Biochemist: The target is a Bet v I/Major latex protein domain-containing protein from Pentapetalae, possibly a single domain of it: MGVFTFINEYTSPIPAARLFKALVLDSHNLIPKLMPQAIKSIDIIQGDGGVGTIKQINFIEGSQLGSMKNRVDEINEETFTYKYTMIDLNEKFESIAYEIKFEPTPEGGSKNKMTSTYYTKGNVELKEEDVKEGKERALGMYKVAEAYLLQNPDTYA

The starting design is a 90-residue minibinder: ETEEELIIREKAVLVPIYLNFKITLYVVKKIIEKYIDGDDEDLSEEEKIEKAIRAIKKALRDLLKLVKRLLKKLKKLIKKRKKARKRKRQ

All structures and binding outcomes here are computational predictions, and none has been measured.

With the edit A59V, would you expect a stronger or weaker binder?

Structural biologist: Neither; it is predicted to be comparable. On the binder's second helix, Ala59 only grazes the target's loop residues Gln37 and Ile60. Valine rests against Gln37, and binder Thr24 gains a hydrogen bond to that residue while binder Ile23 loses contact with it. These shifts may offset each other. The starting design remains the baseline.

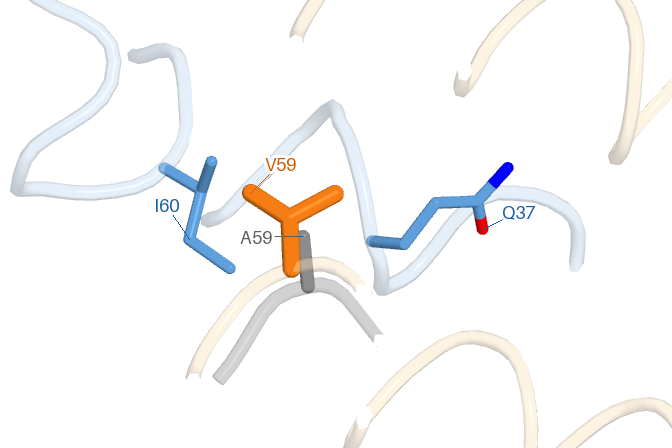
A59V near target Gln37 and Ile60, with the old side chain in gray, the new one in orange and target residues in blue. Each close-up shows one of several predicted models, with close polar atoms joined by dashes; the text follows the consensus of the predictions, so the two can differ.

Biochemist: Is the R9A variant predicted to bind worse than the baseline?

Structural biologist: Yes, worse. Arg9, on the binder's first helix, hydrogen-bonds to the backbone of target Gln151 and lies against target Pro153. With alanine, the binder cannot be placed reliably. A methyl group is probably too short to reach those residues, and Arg9 stays.

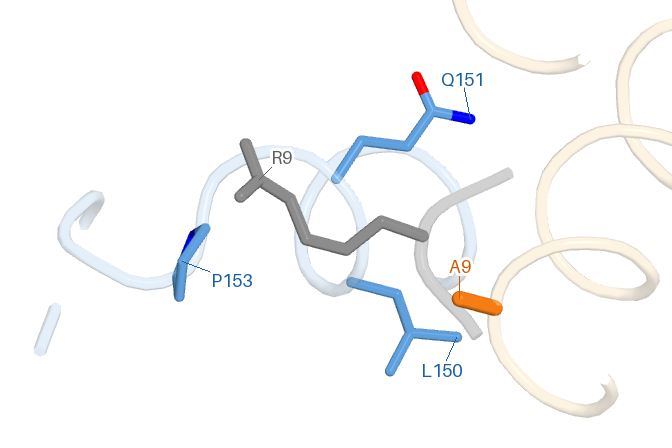
R9A with target Leu150, Gln151 and Pro153.

Biochemist: How would you classify the predicted effect of K11R/K88E on affinity: enhancing, neutral or detrimental?

Structural biologist: Enhancing, and this becomes the baseline. Neither position 11 on the first helix nor position 88 on the second touches the target consistently, before or after. Elsewhere, binder Lys30 gains a backbone-to-backbone hydrogen bond with target Gln64, and binder Lys34 meets target Gly62. The contacts don't explain how the edits help, or which one matters.

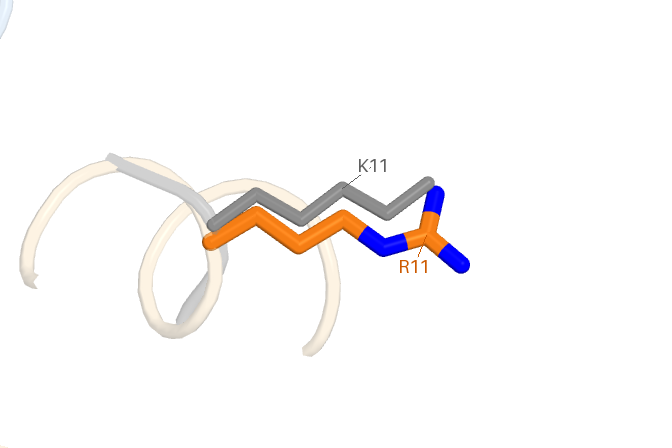
K11R, with no target residue close enough to be drawn.

Biochemist: Would R9L/N20Q make a stronger or weaker binder?

Structural biologist: Far weaker, by prediction, so neither edit is kept. Binder Arg9 hydrogen-bonds to target Gln151, and binder Asn20, further along the first helix, to target Gln37. The variant has no dependable bound arrangement. Leucine removes a positive charge and glutamine pushes an amide one carbon further out; either or both could be responsible.

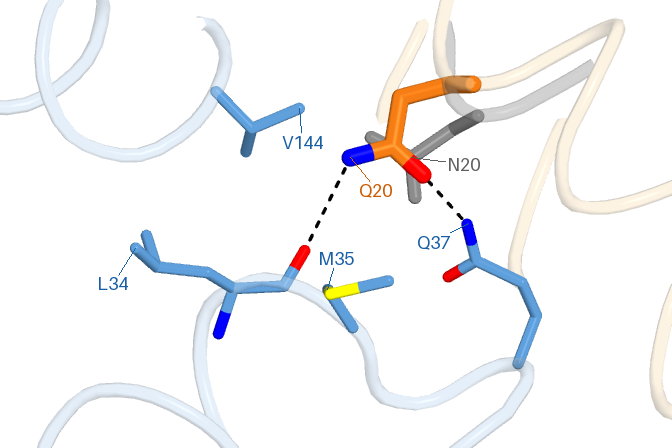
N20Q with target Leu34, Met35, Gln37 and Val144.

Biochemist: Is T24L worse at binding than the baseline?

Structural biologist: No, it's predicted to be far better, and it becomes the baseline. Thr24 on the first helix hardly reaches target Gln37, whereas leucine settles against it. Binder Leu63 also meets Gln37, in place of binder Asp62. Binder Asn20 gains a hydrogen bond to the backbone of target Leu34, and binder Arg9 adds packing against target Gln151. The larger nonpolar side chain may seat the Gln37 loop more snugly against both helices.

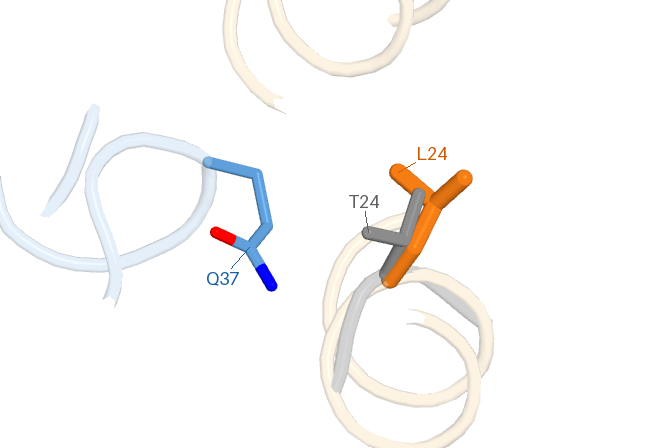
T24L beside target Gln37.

Biochemist: Is E33Y expected to be enhancing, neutral or detrimental for affinity?

Structural biologist: Neutral, so the baseline stands. Glu33 on the first helix skims target Gln64. Tyrosine makes fuller contact there, and binder Ile31 picks up target Ile60, but the added packing brings no evident benefit.

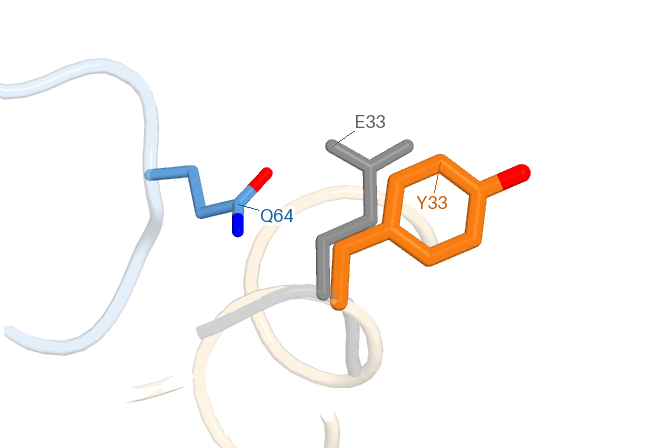
E33Y beside target Gln64.

Biochemist: If K29P is made, is the binder stronger or weaker?

Structural biologist: Much weaker in the prediction, and the edit is dropped. Binder Lys29 only brushes target Glu133, yet the proline variant has no reliable placement. Proline lacks the backbone amide hydrogen that a helix needs, so it probably distorts the first helix, which carries most of the interface.

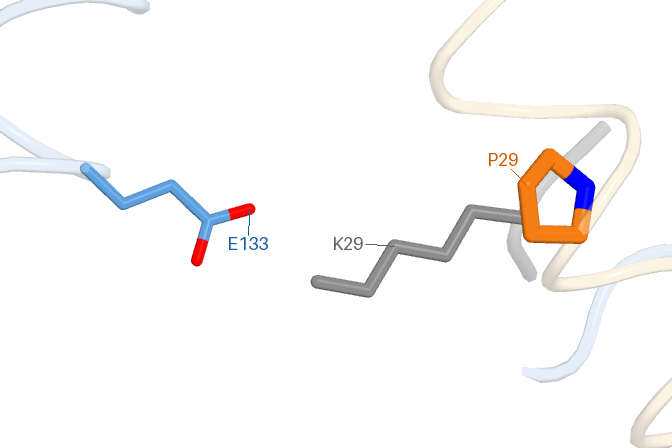
K29P near target Glu133.

Biochemist: On the current baseline, is A59V predicted to worsen binding?

Structural biologist: Yes, by a lot, so Ala59 stays. Valine again presses against target Gln37, but now binder Leu24 loses its contact there. Binder Val27 and Lys34 also part from target Ile60 and Ser63, respectively. The same edit is neutral in the starting design, which has Thr24, suggesting that Val59 and Leu24 compete for the room around Gln37.

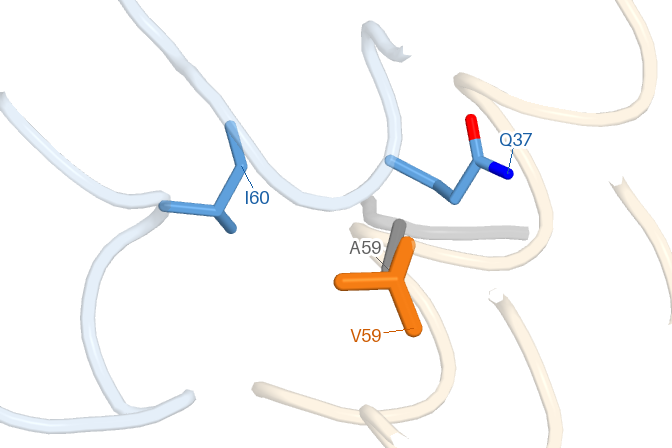
A59V with target Gln37 and Ile60.

Biochemist: How does L24Q affect modelled affinity: is it enhancing, neutral or detrimental?

Structural biologist: Strongly detrimental, and leucine is retained. Binder Leu24 lies against target Gln37, while the glutamine variant yields no trustworthy complex. Glutamine is roughly as large as leucine but polar, so this position seems to need a nonpolar surface, even though its partner carries an amide.

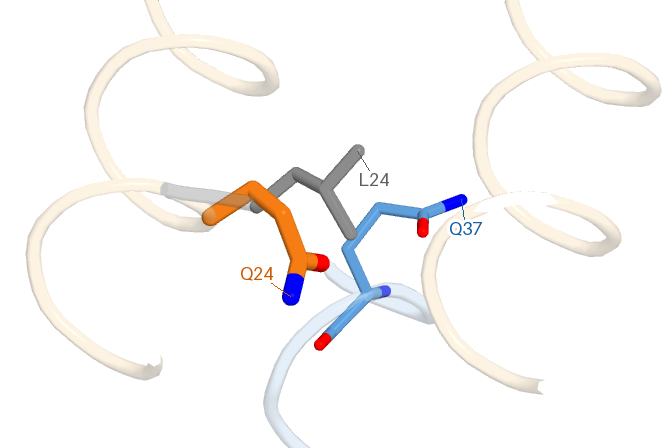
L24Q beside target Gln37.

Biochemist: Would you expect I31A to strengthen or weaken binding?

Structural biologist: Weaken it greatly, according to the prediction, so Ile31 stays. This first-helix isoleucine leans on target Ser63. Alanine instead makes a backbone-to-backbone hydrogen bond with target Gly62. Binder Val15 and Leu19 gain contacts with target Lys143 and Gly140, but binder Arg9, Leu24 and Tyr26 lose their packing against target Gln151, Gln37 and Leu65, respectively. Removing bulk here appears to shift how the whole helix sits.

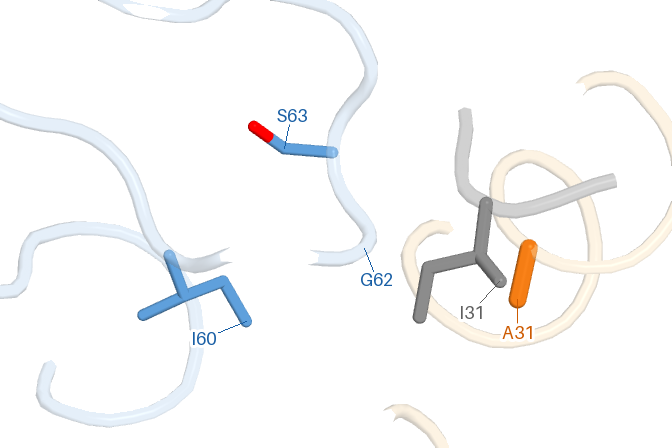
I31A with target Ile60, Gly62 and Ser63.

Biochemist: Is the A12I variant a worse binder than the baseline?

Structural biologist: Yes, it's computed to be far worse, and is set aside. Ala12 on the first helix nestles against the target's helical Ala147, Leu150 and Gln151. Isoleucine touches the same residues but loses the backbone hydrogen bond to Gln151, and binder Arg9 loses its hold on target Gln151 and Pro153. New contacts from binder Ile31 and Lys73 don't compensate. The branched side chain probably wedges apart two closely fitting helices.

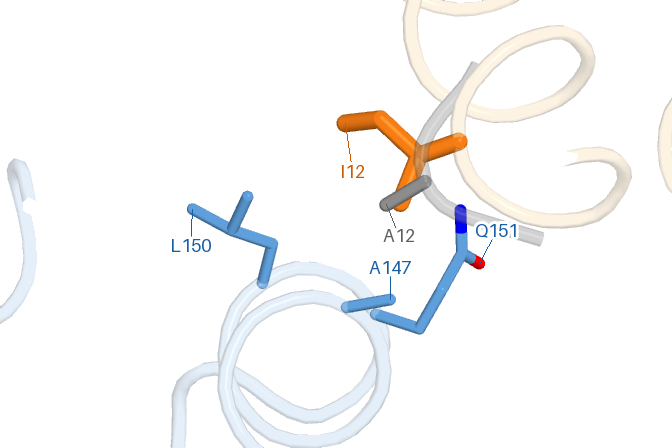
A12I with target Ala147, Leu150 and Gln151.

Biochemist: Would you class I23V as enhancing, neutral or detrimental?

Structural biologist: Neutral for predicted affinity, leaving the baseline unchanged. At this first-helix position, both isoleucine and valine contact the target's loop residues Met35 and Gln37. Valine is also branched and nonpolar, so isoleucine's extra carbon seems dispensable.

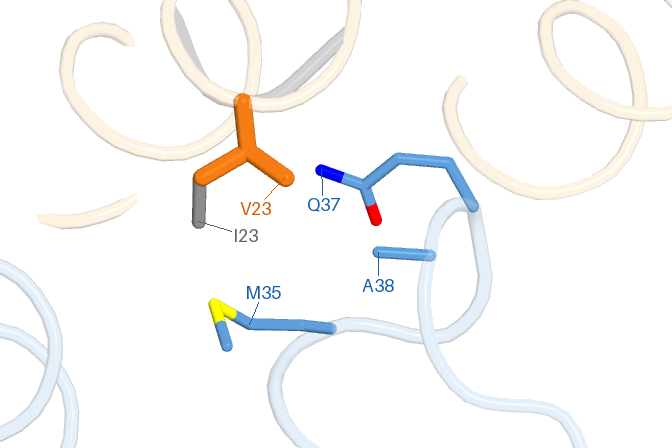
I23V with target Met35, Gln37 and Ala38.

Biochemist: Does V13A/E33R give a stronger or weaker binder?

Structural biologist: A far weaker one is predicted, so both first-helix edits are dropped. Ala13 still touches target Gln151, as valine does. Arg33 trades glutamate's marginal contact with target Gln64 for a salt bridge to target Glu129, while binder Lys34 loses target Ser63. Alanine may cover Gln151 less well, or arginine may draw the helix out of position, but the contacts don't settle it.

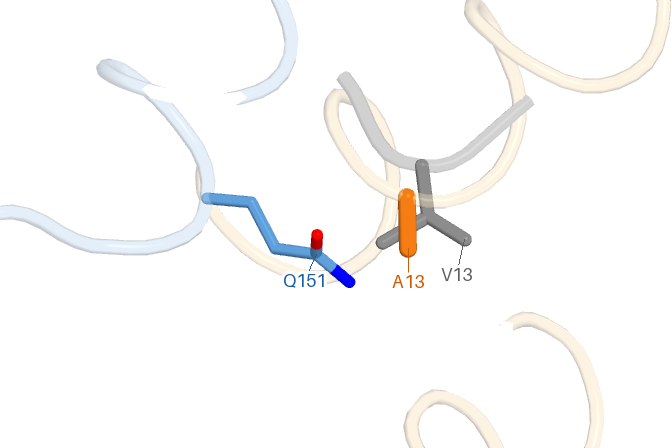
V13A beside target Gln151.

Biochemist: Is L19V/V27E expected to bind worse than the baseline?

Structural biologist: Yes, far worse, and the baseline holds. On the first helix, Leu19 rests against target Lys143 and Val144, and Val27 against target Ala38 and Ile60. The variant cannot be positioned with confidence. Valine shortens the reach at 19, and glutamate puts a charge against nonpolar partners at 27. Both are plausible costs, but their effects can't be separated.

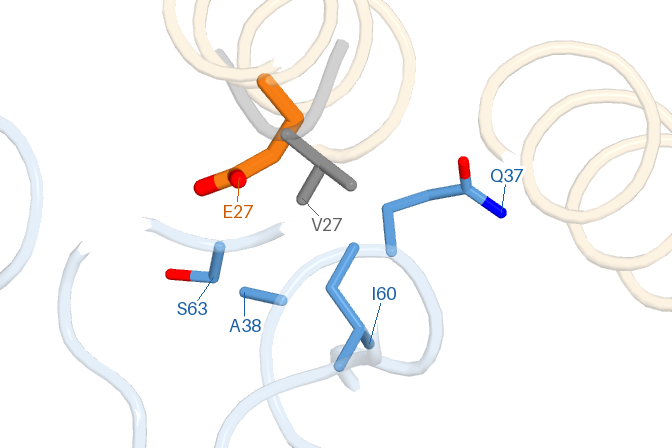
V27E with target Gln37, Ala38, Ile60 and Ser63.

Biochemist: And the computed effect of V27I on affinity: enhancing, neutral or detrimental?

Structural biologist: Detrimental, so Val27 stays. Isoleucine keeps valine's contacts with target Ala38 and Ile60, but Ala55 on the binder's second helix loses target Gly62. Valine may already fill the available space, so that an extra carbon nudges the target's loop away.

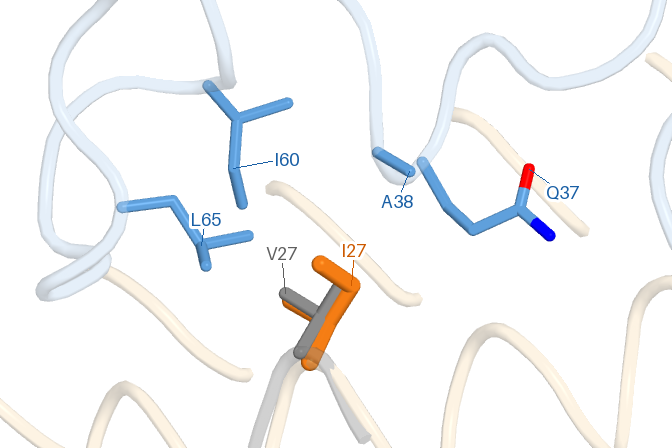
V27I with target Gln37, Ala38, Ile60 and Leu65.

Biochemist: With P16Q, would you call the result a stronger or weaker binder?

Structural biologist: Stronger, as modelled, and it becomes the baseline. Pro16 on the first helix sits against target Ala147, whereas glutamine hydrogen-bonds to target Gln151. Binder Val15, Asn20 and Tyr26 give up packing against target Ala147, Gln37 and Leu65, respectively. The new hydrogen bond, a more regular helix without proline, or both may outweigh those losses.

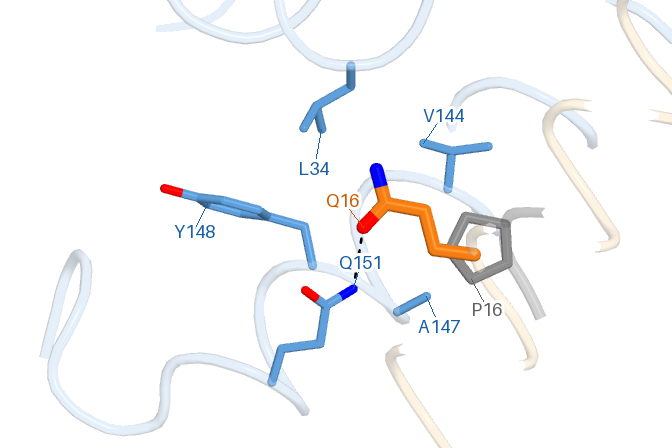
P16Q with target Leu34, Val144, Ala147, Tyr148 and Gln151.

Biochemist: Is the R9K variant worse at binding than that baseline?

Structural biologist: No, they're predicted to be comparable, and Arg9 is kept. Lysine still lies along target Gln151 and Pro153, though the hydrogen bond to the Gln151 backbone disappears and binder Val27 loses target Ile60. Taken with the alanine result, this suggests that a long, perhaps positively charged side chain matters more than that particular bond.

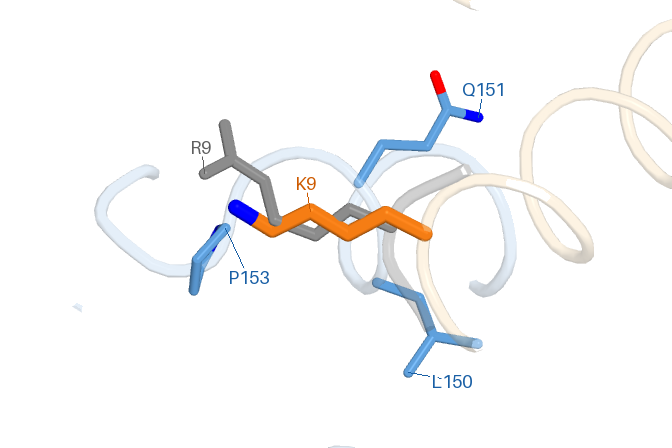
R9K with target Leu150, Gln151 and Pro153.

Biochemist: Which design comes out best overall?

Structural biologist: The one carrying K11R/P16Q/T24L/K88E. It is predicted to bind far better than the starting design, with a confidently modelled interface: ETEEELIIRERAVLVQIYLNFKILLYVVKKIIEKYIDGDDEDLSEEEKIEKAIRAIKKALRDLLKLVKRLLKKLKKLIKKRKKARKRERQ

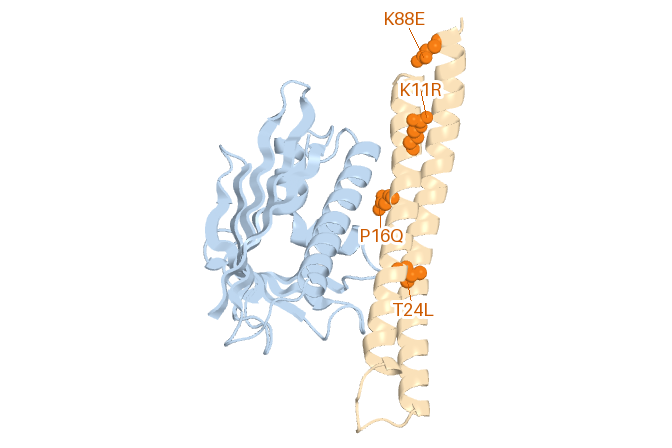
The final complex, with the target in pale blue, the binder in pale orange and the side chains that differ from the start as orange spheres.

Biochemist: So what does this target want from a binder?

Structural biologist: The predictions favor an unbroken first helix that spans the target's helix around Gln151 and its loops around Gln37 and Ile60, with support from the second helix. Facing target Gln151, they favor a long arginine or lysine at binder position 9, a small alanine at 12 and a hydrogen-bonding glutamine at 16.

Along the loops, they favor nonpolar side chains of well-matched size on the binder: leucine at 24 against target Gln37, which gives the largest single improvement, isoleucine or valine at 23, valine at 27 and isoleucine at 31. Binder Val13, Leu19 and the hydrogen-bonding Asn20 also sit in the interface and look worth keeping, though the evidence comes only from paired edits.

They disfavor proline at binder position 29, glutamine at 24, trimming 9 or 31 to alanine, and extra bulk at 12 or 27, or at 59 once Leu24 is present. An added contact is no guarantee of better predicted binding, especially when it displaces the packing around target Gln37 or Gln151.